# Design review: a minibinder for a Bacillus Rap phosphatase

The binder covers a helical surface of response regulator aspartate phosphatase from the Bacillus subtilis group, where leucines and valines lie among lysines, an aspartate and several aromatic side chains.

Target sequence: MLAFNEGKQENPQKAKEFYDKSKQRALKCNDKIVLAKLKMVKGLYLSNDLDLVRETFQFFEETSMYPDMEWYGVYVGDYLSTKNELKGANEFYRKAIDARIKIQRGELLHEI

The starting design is a helical minibinder of 76 residues: GLDMSFEEFLENNPDYIQEALRRLREAFYAAVEREFEELGELSEEERDRILQRIGMELMLEQVEEIEEERRRRAAA

Nothing here is measured in a lab: every structure is predicted, and every effect is judged from the modelled interface. Each mutant is made from the running best and compared with it, and its mutations carry forward only if it takes that place.

## Mutant 1

The mutation is Q to A at position 62, in the binder's third helix, where the glutamine rests against target L38. It is predicted to destabilize the complex strongly. No reliable pose emerges, which suggests that alanine is too short to preserve useful packing on L38.

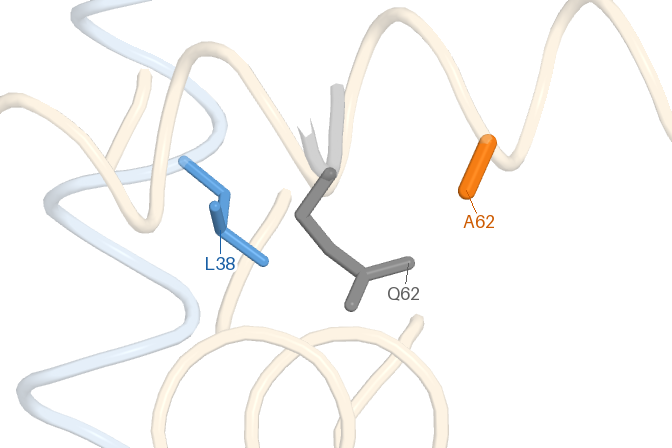
Q to A at position 62 near target L38, overlaid on the earlier pose, with the old side chain gray, the new one orange and target residues blue. In every panel, a dashed line is a polar contact in that particular model; the description keeps to bonds found in a majority of the models.

## Mutant 2

R to Q at position 25 replaces a second-helix arginine that forms a salt bridge with target D31. The change is predicted to destabilize the complex, and the binder's placement becomes uncertain. Glutamine is polar but neutral, so the lost charge pair is a likely cause.

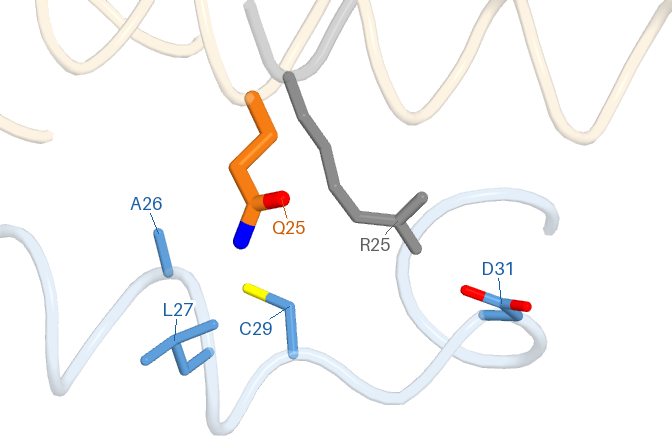
R to Q at position 25, with target A26, L27, C29 and D31.

## Mutant 3

V to A at position 63 trims a third-helix side chain nestled among target L38, V41, K42 and L46. The prediction is a destabilized complex with no dependable pose. Alanine probably leaves this largely nonpolar hollow underfilled.

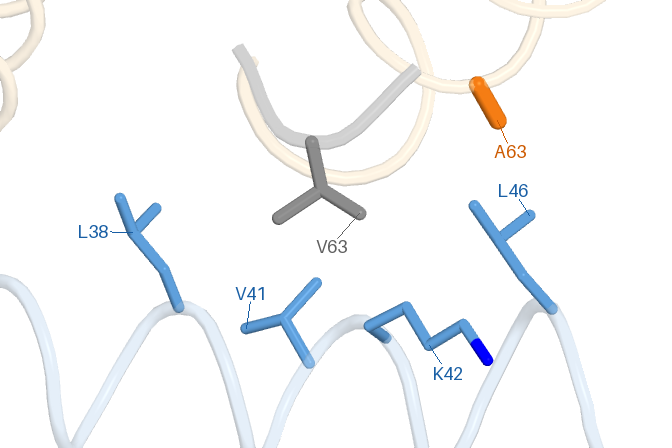
V to A at position 63 on the earlier pose, among target L38, V41, K42 and L46.

## Mutant 4

This mutant combines L to F at position 21, R to V at position 25 and E to A at position 33. The leucine touches target D31, V34 and L35, the arginine pairs with D31, and the glutamate meets target Y19. Together they are predicted to destabilize the complex severely, leaving no trustworthy pose. Losing the salt bridge may contribute, but the three effects cannot be separated.

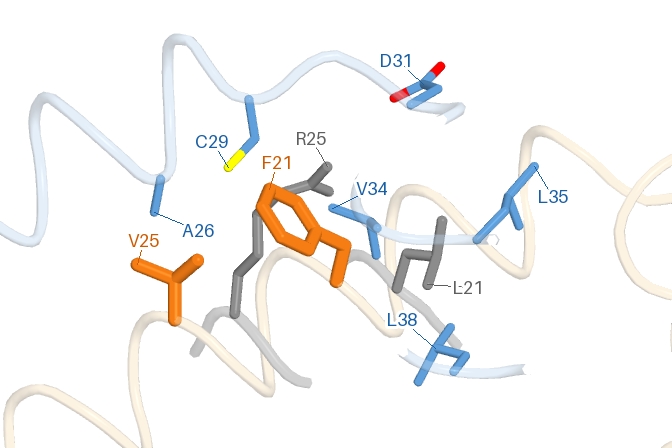
L to F at position 21 and R to V at position 25, near target D31, V34 and L35.

## Mutant 5

G to Q at position 40 comes with M to A at position 56 and V to M at position 63. The loop glycine has no consistent contact, the methionine lies against target V41, Y45, Y72 and Y75, and the valine fills its hollow. Strong destabilization is predicted, and the pose is unresolved. Lost packing, crowding or an altered loop could each be responsible.

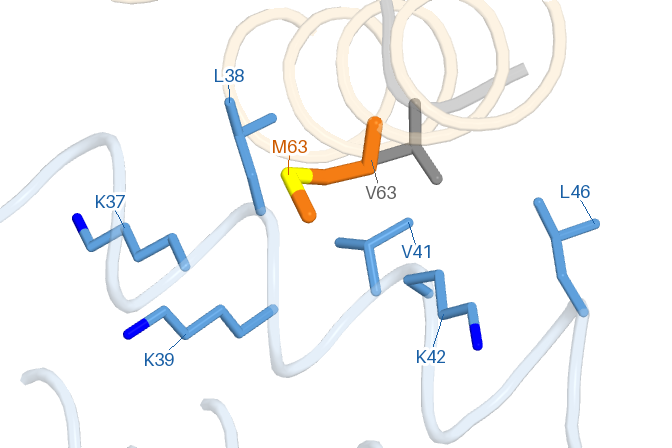
V to M at position 63 on the earlier pose, near target L38, V41, K42 and L46.

## Mutant 6

L to R at position 51 changes a third-helix leucine that only grazes the target's R25. It is predicted to stabilize the complex and becomes the running best. The arginine finds no lasting partner, and the pose shifts, with binder F28, E33 and R47 leaving target A26, Y19 and F18, respectively. These contacts do not explain the gain.

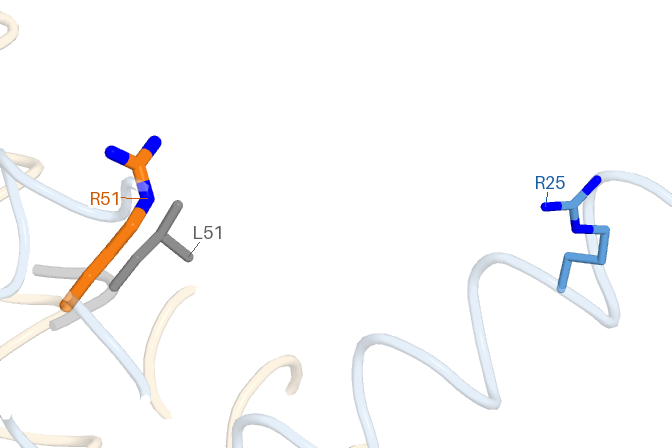
L to R at position 51, beside target R25.

## Mutant 7

V to A at position 63 recurs, now alongside binder R51, with the valine still contacting target L38, V41, K42 and L46. The predicted destabilization is large. The binder adopts another pose with the alanine against target K37, suggesting that valine helps hold the helix in register.

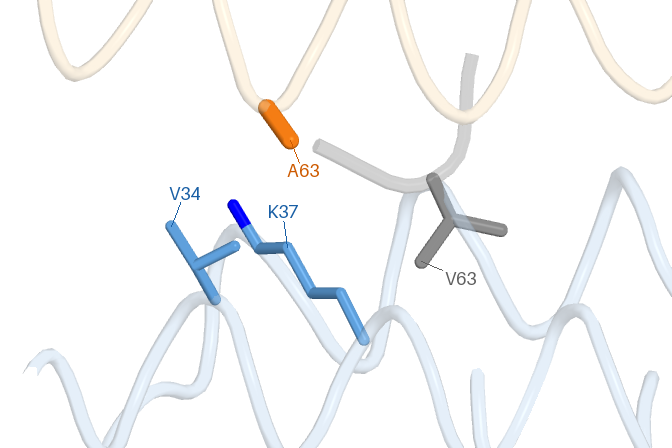
V to A at position 63 near target V34 and K37, with the old binder overlaid on the new pose.

## Mutant 8

E to R at position 64 reverses the charge of a third-helix residue that brushes target L46. This is predicted to stabilize the complex, and the running best takes it on. The pose shifts, but the arginine makes no persistent contact, so the reason is unclear.

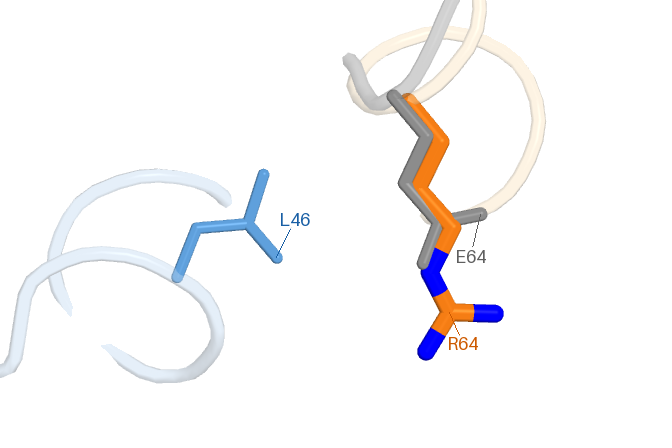
E to R at position 64, beside target L46.

## Mutant 9

The mutations are E to K at position 7, I to M at position 17 and V to D at position 63. The first-helix glutamate touches target K39 and L52, the isoleucine skims target L35, and the valine occupies its hollow. The set is predicted to destabilize the complex greatly, and no credible pose remains. Burying aspartate and placing lysine near target K39 are both plausible costs, though neither is isolated.

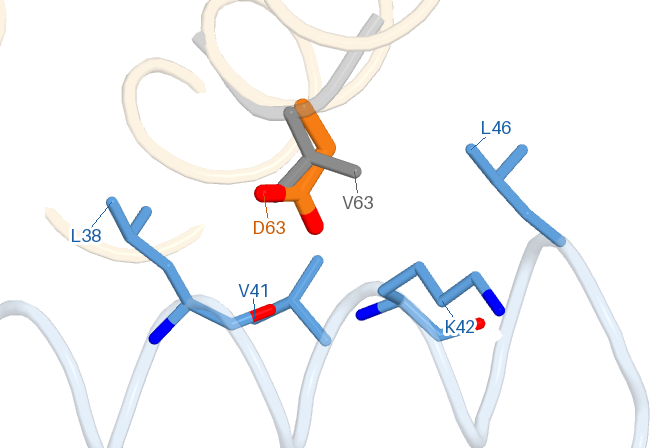
V to D at position 63 on the earlier pose, among target L38, V41, K42 and L46.

## Mutant 10

R to M at position 25 exchanges the salt-bridge partner of target D31 for a long, uncharged side chain. The complex is predicted to be strongly destabilized. In a shifted pose, methionine only brushes target N30 and V34. Taken with the glutamine result, this suggests that length cannot substitute for positive charge.

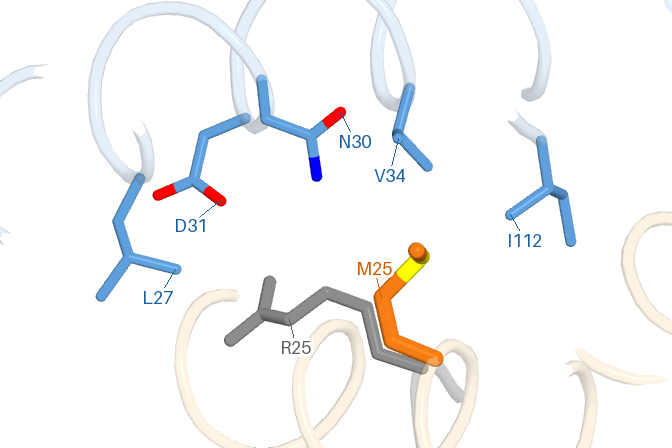
R to M at position 25, with target L27, N30, D31 and V34.

## Mutant 11

V to T at position 63 swaps a methyl for a hydroxyl amid target L38, V41, K42 and L46. It is predicted to destabilize the complex. Threonine sits against target V34 instead, while binder L24 gains target V74 and binder M56 gains target Y19. Because the shape is nearly conserved, the hollow appears to need nonpolar character too.

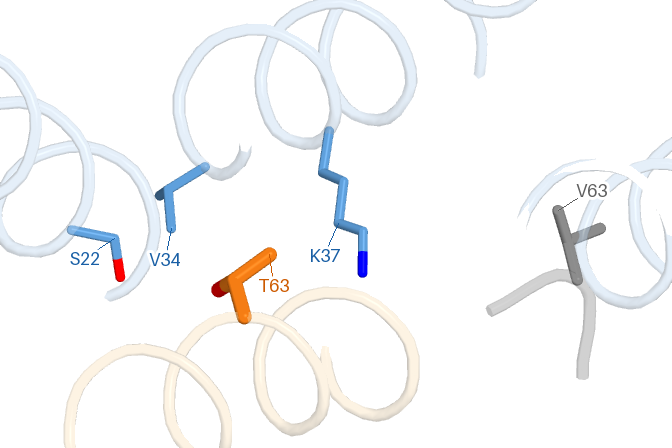
V to T at position 63 near target S22, V34 and K37, with the old binder on the new pose.

## Mutant 12

M to F at position 56 alters a third-helix residue now lying against target V41, Y72 and Y75. A large destabilization is predicted. The ring contacts target V41, Y45, W71 and Y75 as the pose shifts. Binder Q52 gains a hydrogen bond to target D68 and binder E67 meets target L46, but binder M59 loses V41. A rigid ring may fit less well than flexible methionine despite the new contacts.

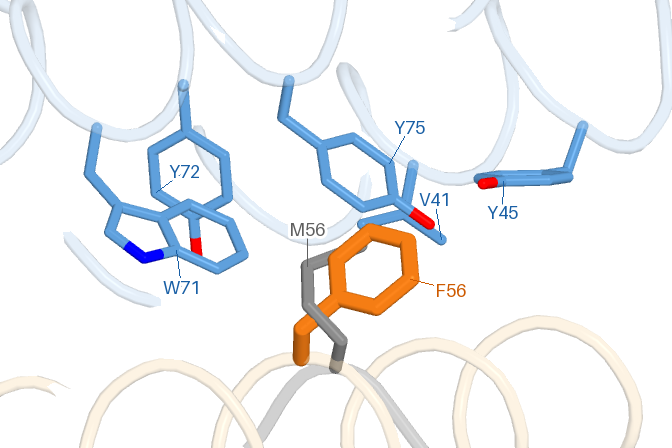
M to F at position 56, among target V41, Y45, W71, Y72 and Y75.

## Mutant 13

Q to Y at position 52 replaces a third-helix glutamine resting on target W71. The mutant is predicted to stabilize the complex and is the new running best. With a shift in pose, tyrosine lies against target D68, W71 and Y72 and hydrogen bonds to the side chain and backbone of D68. Aromatic packing, hydrogen bonding or both could account for the gain.

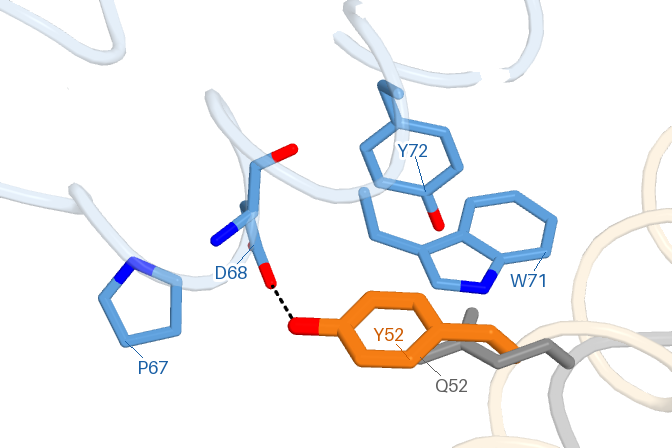
Q to Y at position 52, with target P67, D68, W71 and Y72.

## Mutant 14

L to I at position 10 accompanies M to L at position 59 and V to A at position 63. The first-helix leucine touches target L35 and K39, the methionine spans target K37, L38, V41 and Y72, and the valine fills its hollow. The combination is predicted to destabilize the complex sharply. In a different pose, isoleucine meets target V34, K37, L38 and Y72, while both other new residues move to target Y93. The alanine is a suspect, given its earlier effects alone.

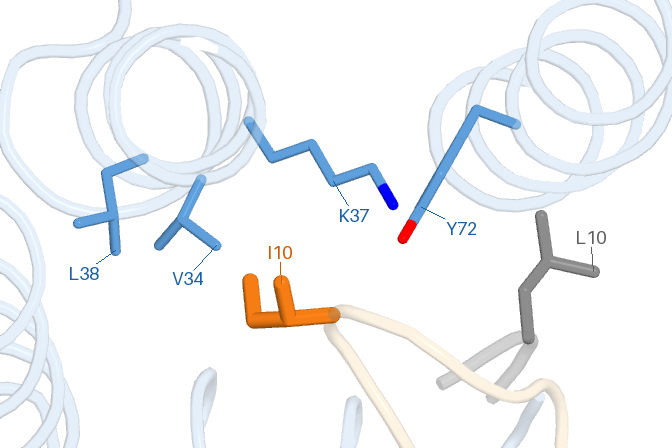
L to I at position 10 near target V34, K37, L38 and Y72, with the old binder on the new pose.

## Mutant 15

V to A at position 63 now comes alone, shortening the side chain between target L38, V41, K42 and L46. It is again predicted to destabilize the complex strongly. The binder relocates and the alanine lands on target Y93, so this mutation could suffice to explain the previous result.

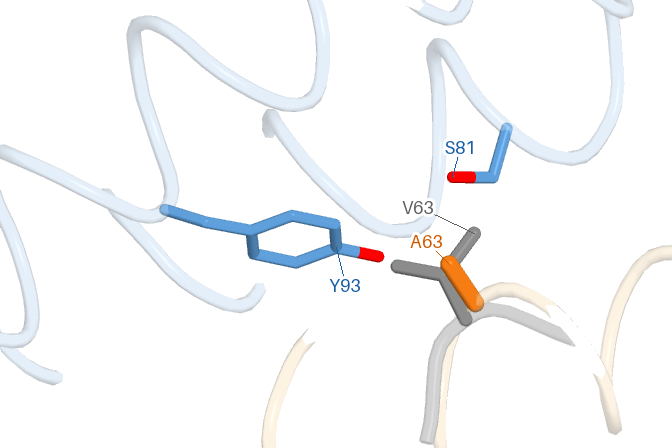
V to A at position 63 near target S81 and Y93, with the old binder on the new pose.

## Mutant 16

M to L at position 59 changes the third-helix residue spanning target K37, L38, V41 and Y72. Predicted stability is essentially unchanged, and the running best keeps methionine. Leucine retains only K37 and L38, implying that the other contacts are dispensable here.

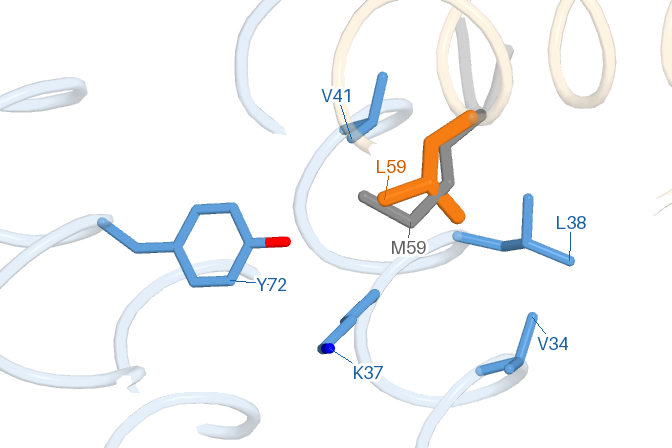
M to L at position 59, with target K37, L38, V41 and Y72.

## Mutant 17

D to G at position 3 affects a loop residue near the binder's N terminus with no regular target contact. The mutation is predicted to destabilize the complex heavily, with no reliable pose. Contacts offer no explanation, though glycine might loosen the start of the first helix.

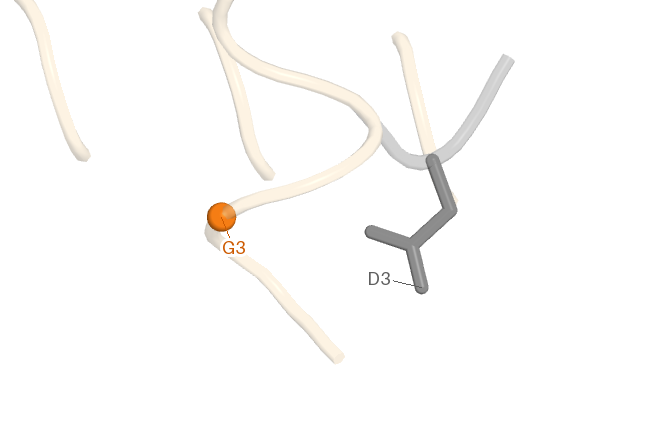
D to G at position 3 on the earlier pose, with no target residue close enough to draw.

## Mutant 18

This mutant joins Y to F at position 52, M to L at position 59 and L to I at position 60. On the target, the tyrosine engages D68, W71 and Y72, the methionine K37, L38, V41 and Y72, and the leucine V41 and Y45. The trio is predicted to stabilize the complex, and all three enter the running best.

Phenylalanine gives up the D68 hydrogen bonds and lies against target W71, Y72 and Y75. Leucine keeps K37 and L38, and isoleucine keeps V41 and Y45. Binder D48 gains target W71, while binder M56 loses target V41. The ring at position 52 seems more important than its hydroxyl, but no single mutation can take the credit.

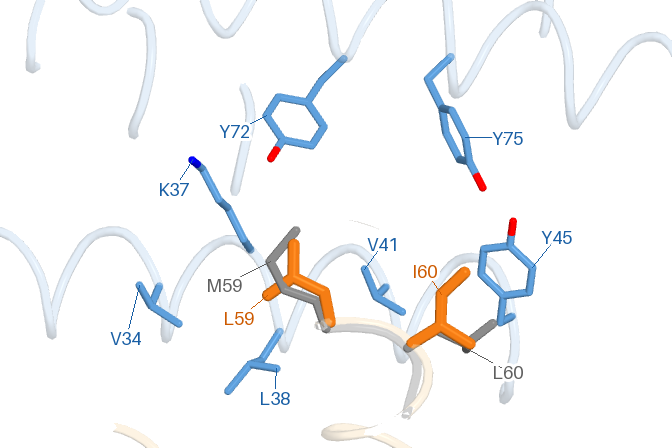
M to L at position 59 and L to I at position 60, near target K37, L38, V41 and Y45.

## Mutant 19

L to V at position 59 shortens the side chain against target K37 and L38. Destabilization of the complex is predicted. Valine contacts target L38 and V41, binder R25 gains target L27, and binder E7 loses a salt bridge with target K42. Both methionine and leucine reach K37, so valine may simply be too short.

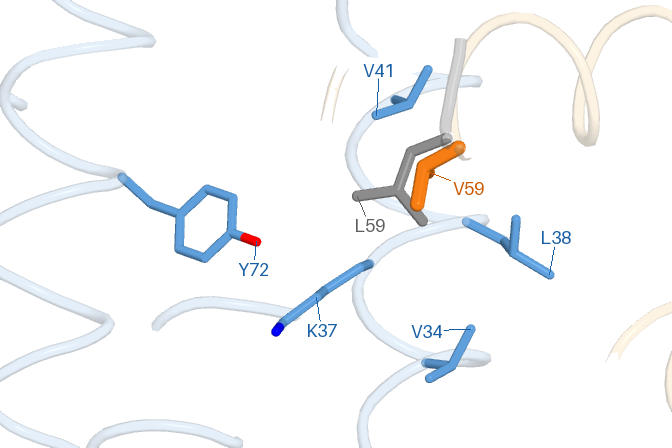
L to V at position 59, with target K37, L38 and V41.

## The resulting design

Mutant 18 is the best overall, with a confidently modelled interface and a complex predicted to be far more stable than the starting one. It carries the new residues R51, F52, L59, I60 and R64.

Final sequence: GLDMSFEEFLENNPDYIQEALRRLREAFYAAVEREFEELGELSEEERDRIRFRIGMELLIEQVREIEEERRRRAAA

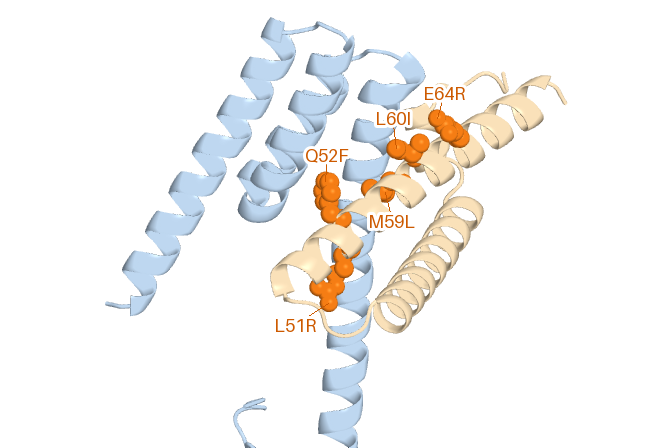
The whole final complex, with the target pale blue, the binder pale orange and side chains that differ from the start as orange spheres.

## What this target wants

The predictions favor a third helix with a closely fitted nonpolar face. It carries valine at position 63 for target L38, V41, K42 and L46, methionine at 56 for target Y72 and Y75, and an aromatic ring at 52 for target W71 and Y72. Leucine or methionine suits position 59, glutamine at 62 covers target L38, and leucine or isoleucine at 60 covers target V41 and Y45. On the second helix, arginine at 25 is favored opposite target D31. Arginines at 51 and 64 also help in the models, without an evident partner.

The predictions argue against alanine or threonine at binder position 63, a neutral residue at 25, phenylalanine at 56, valine at 59, alanine at 62 and glycine at 3.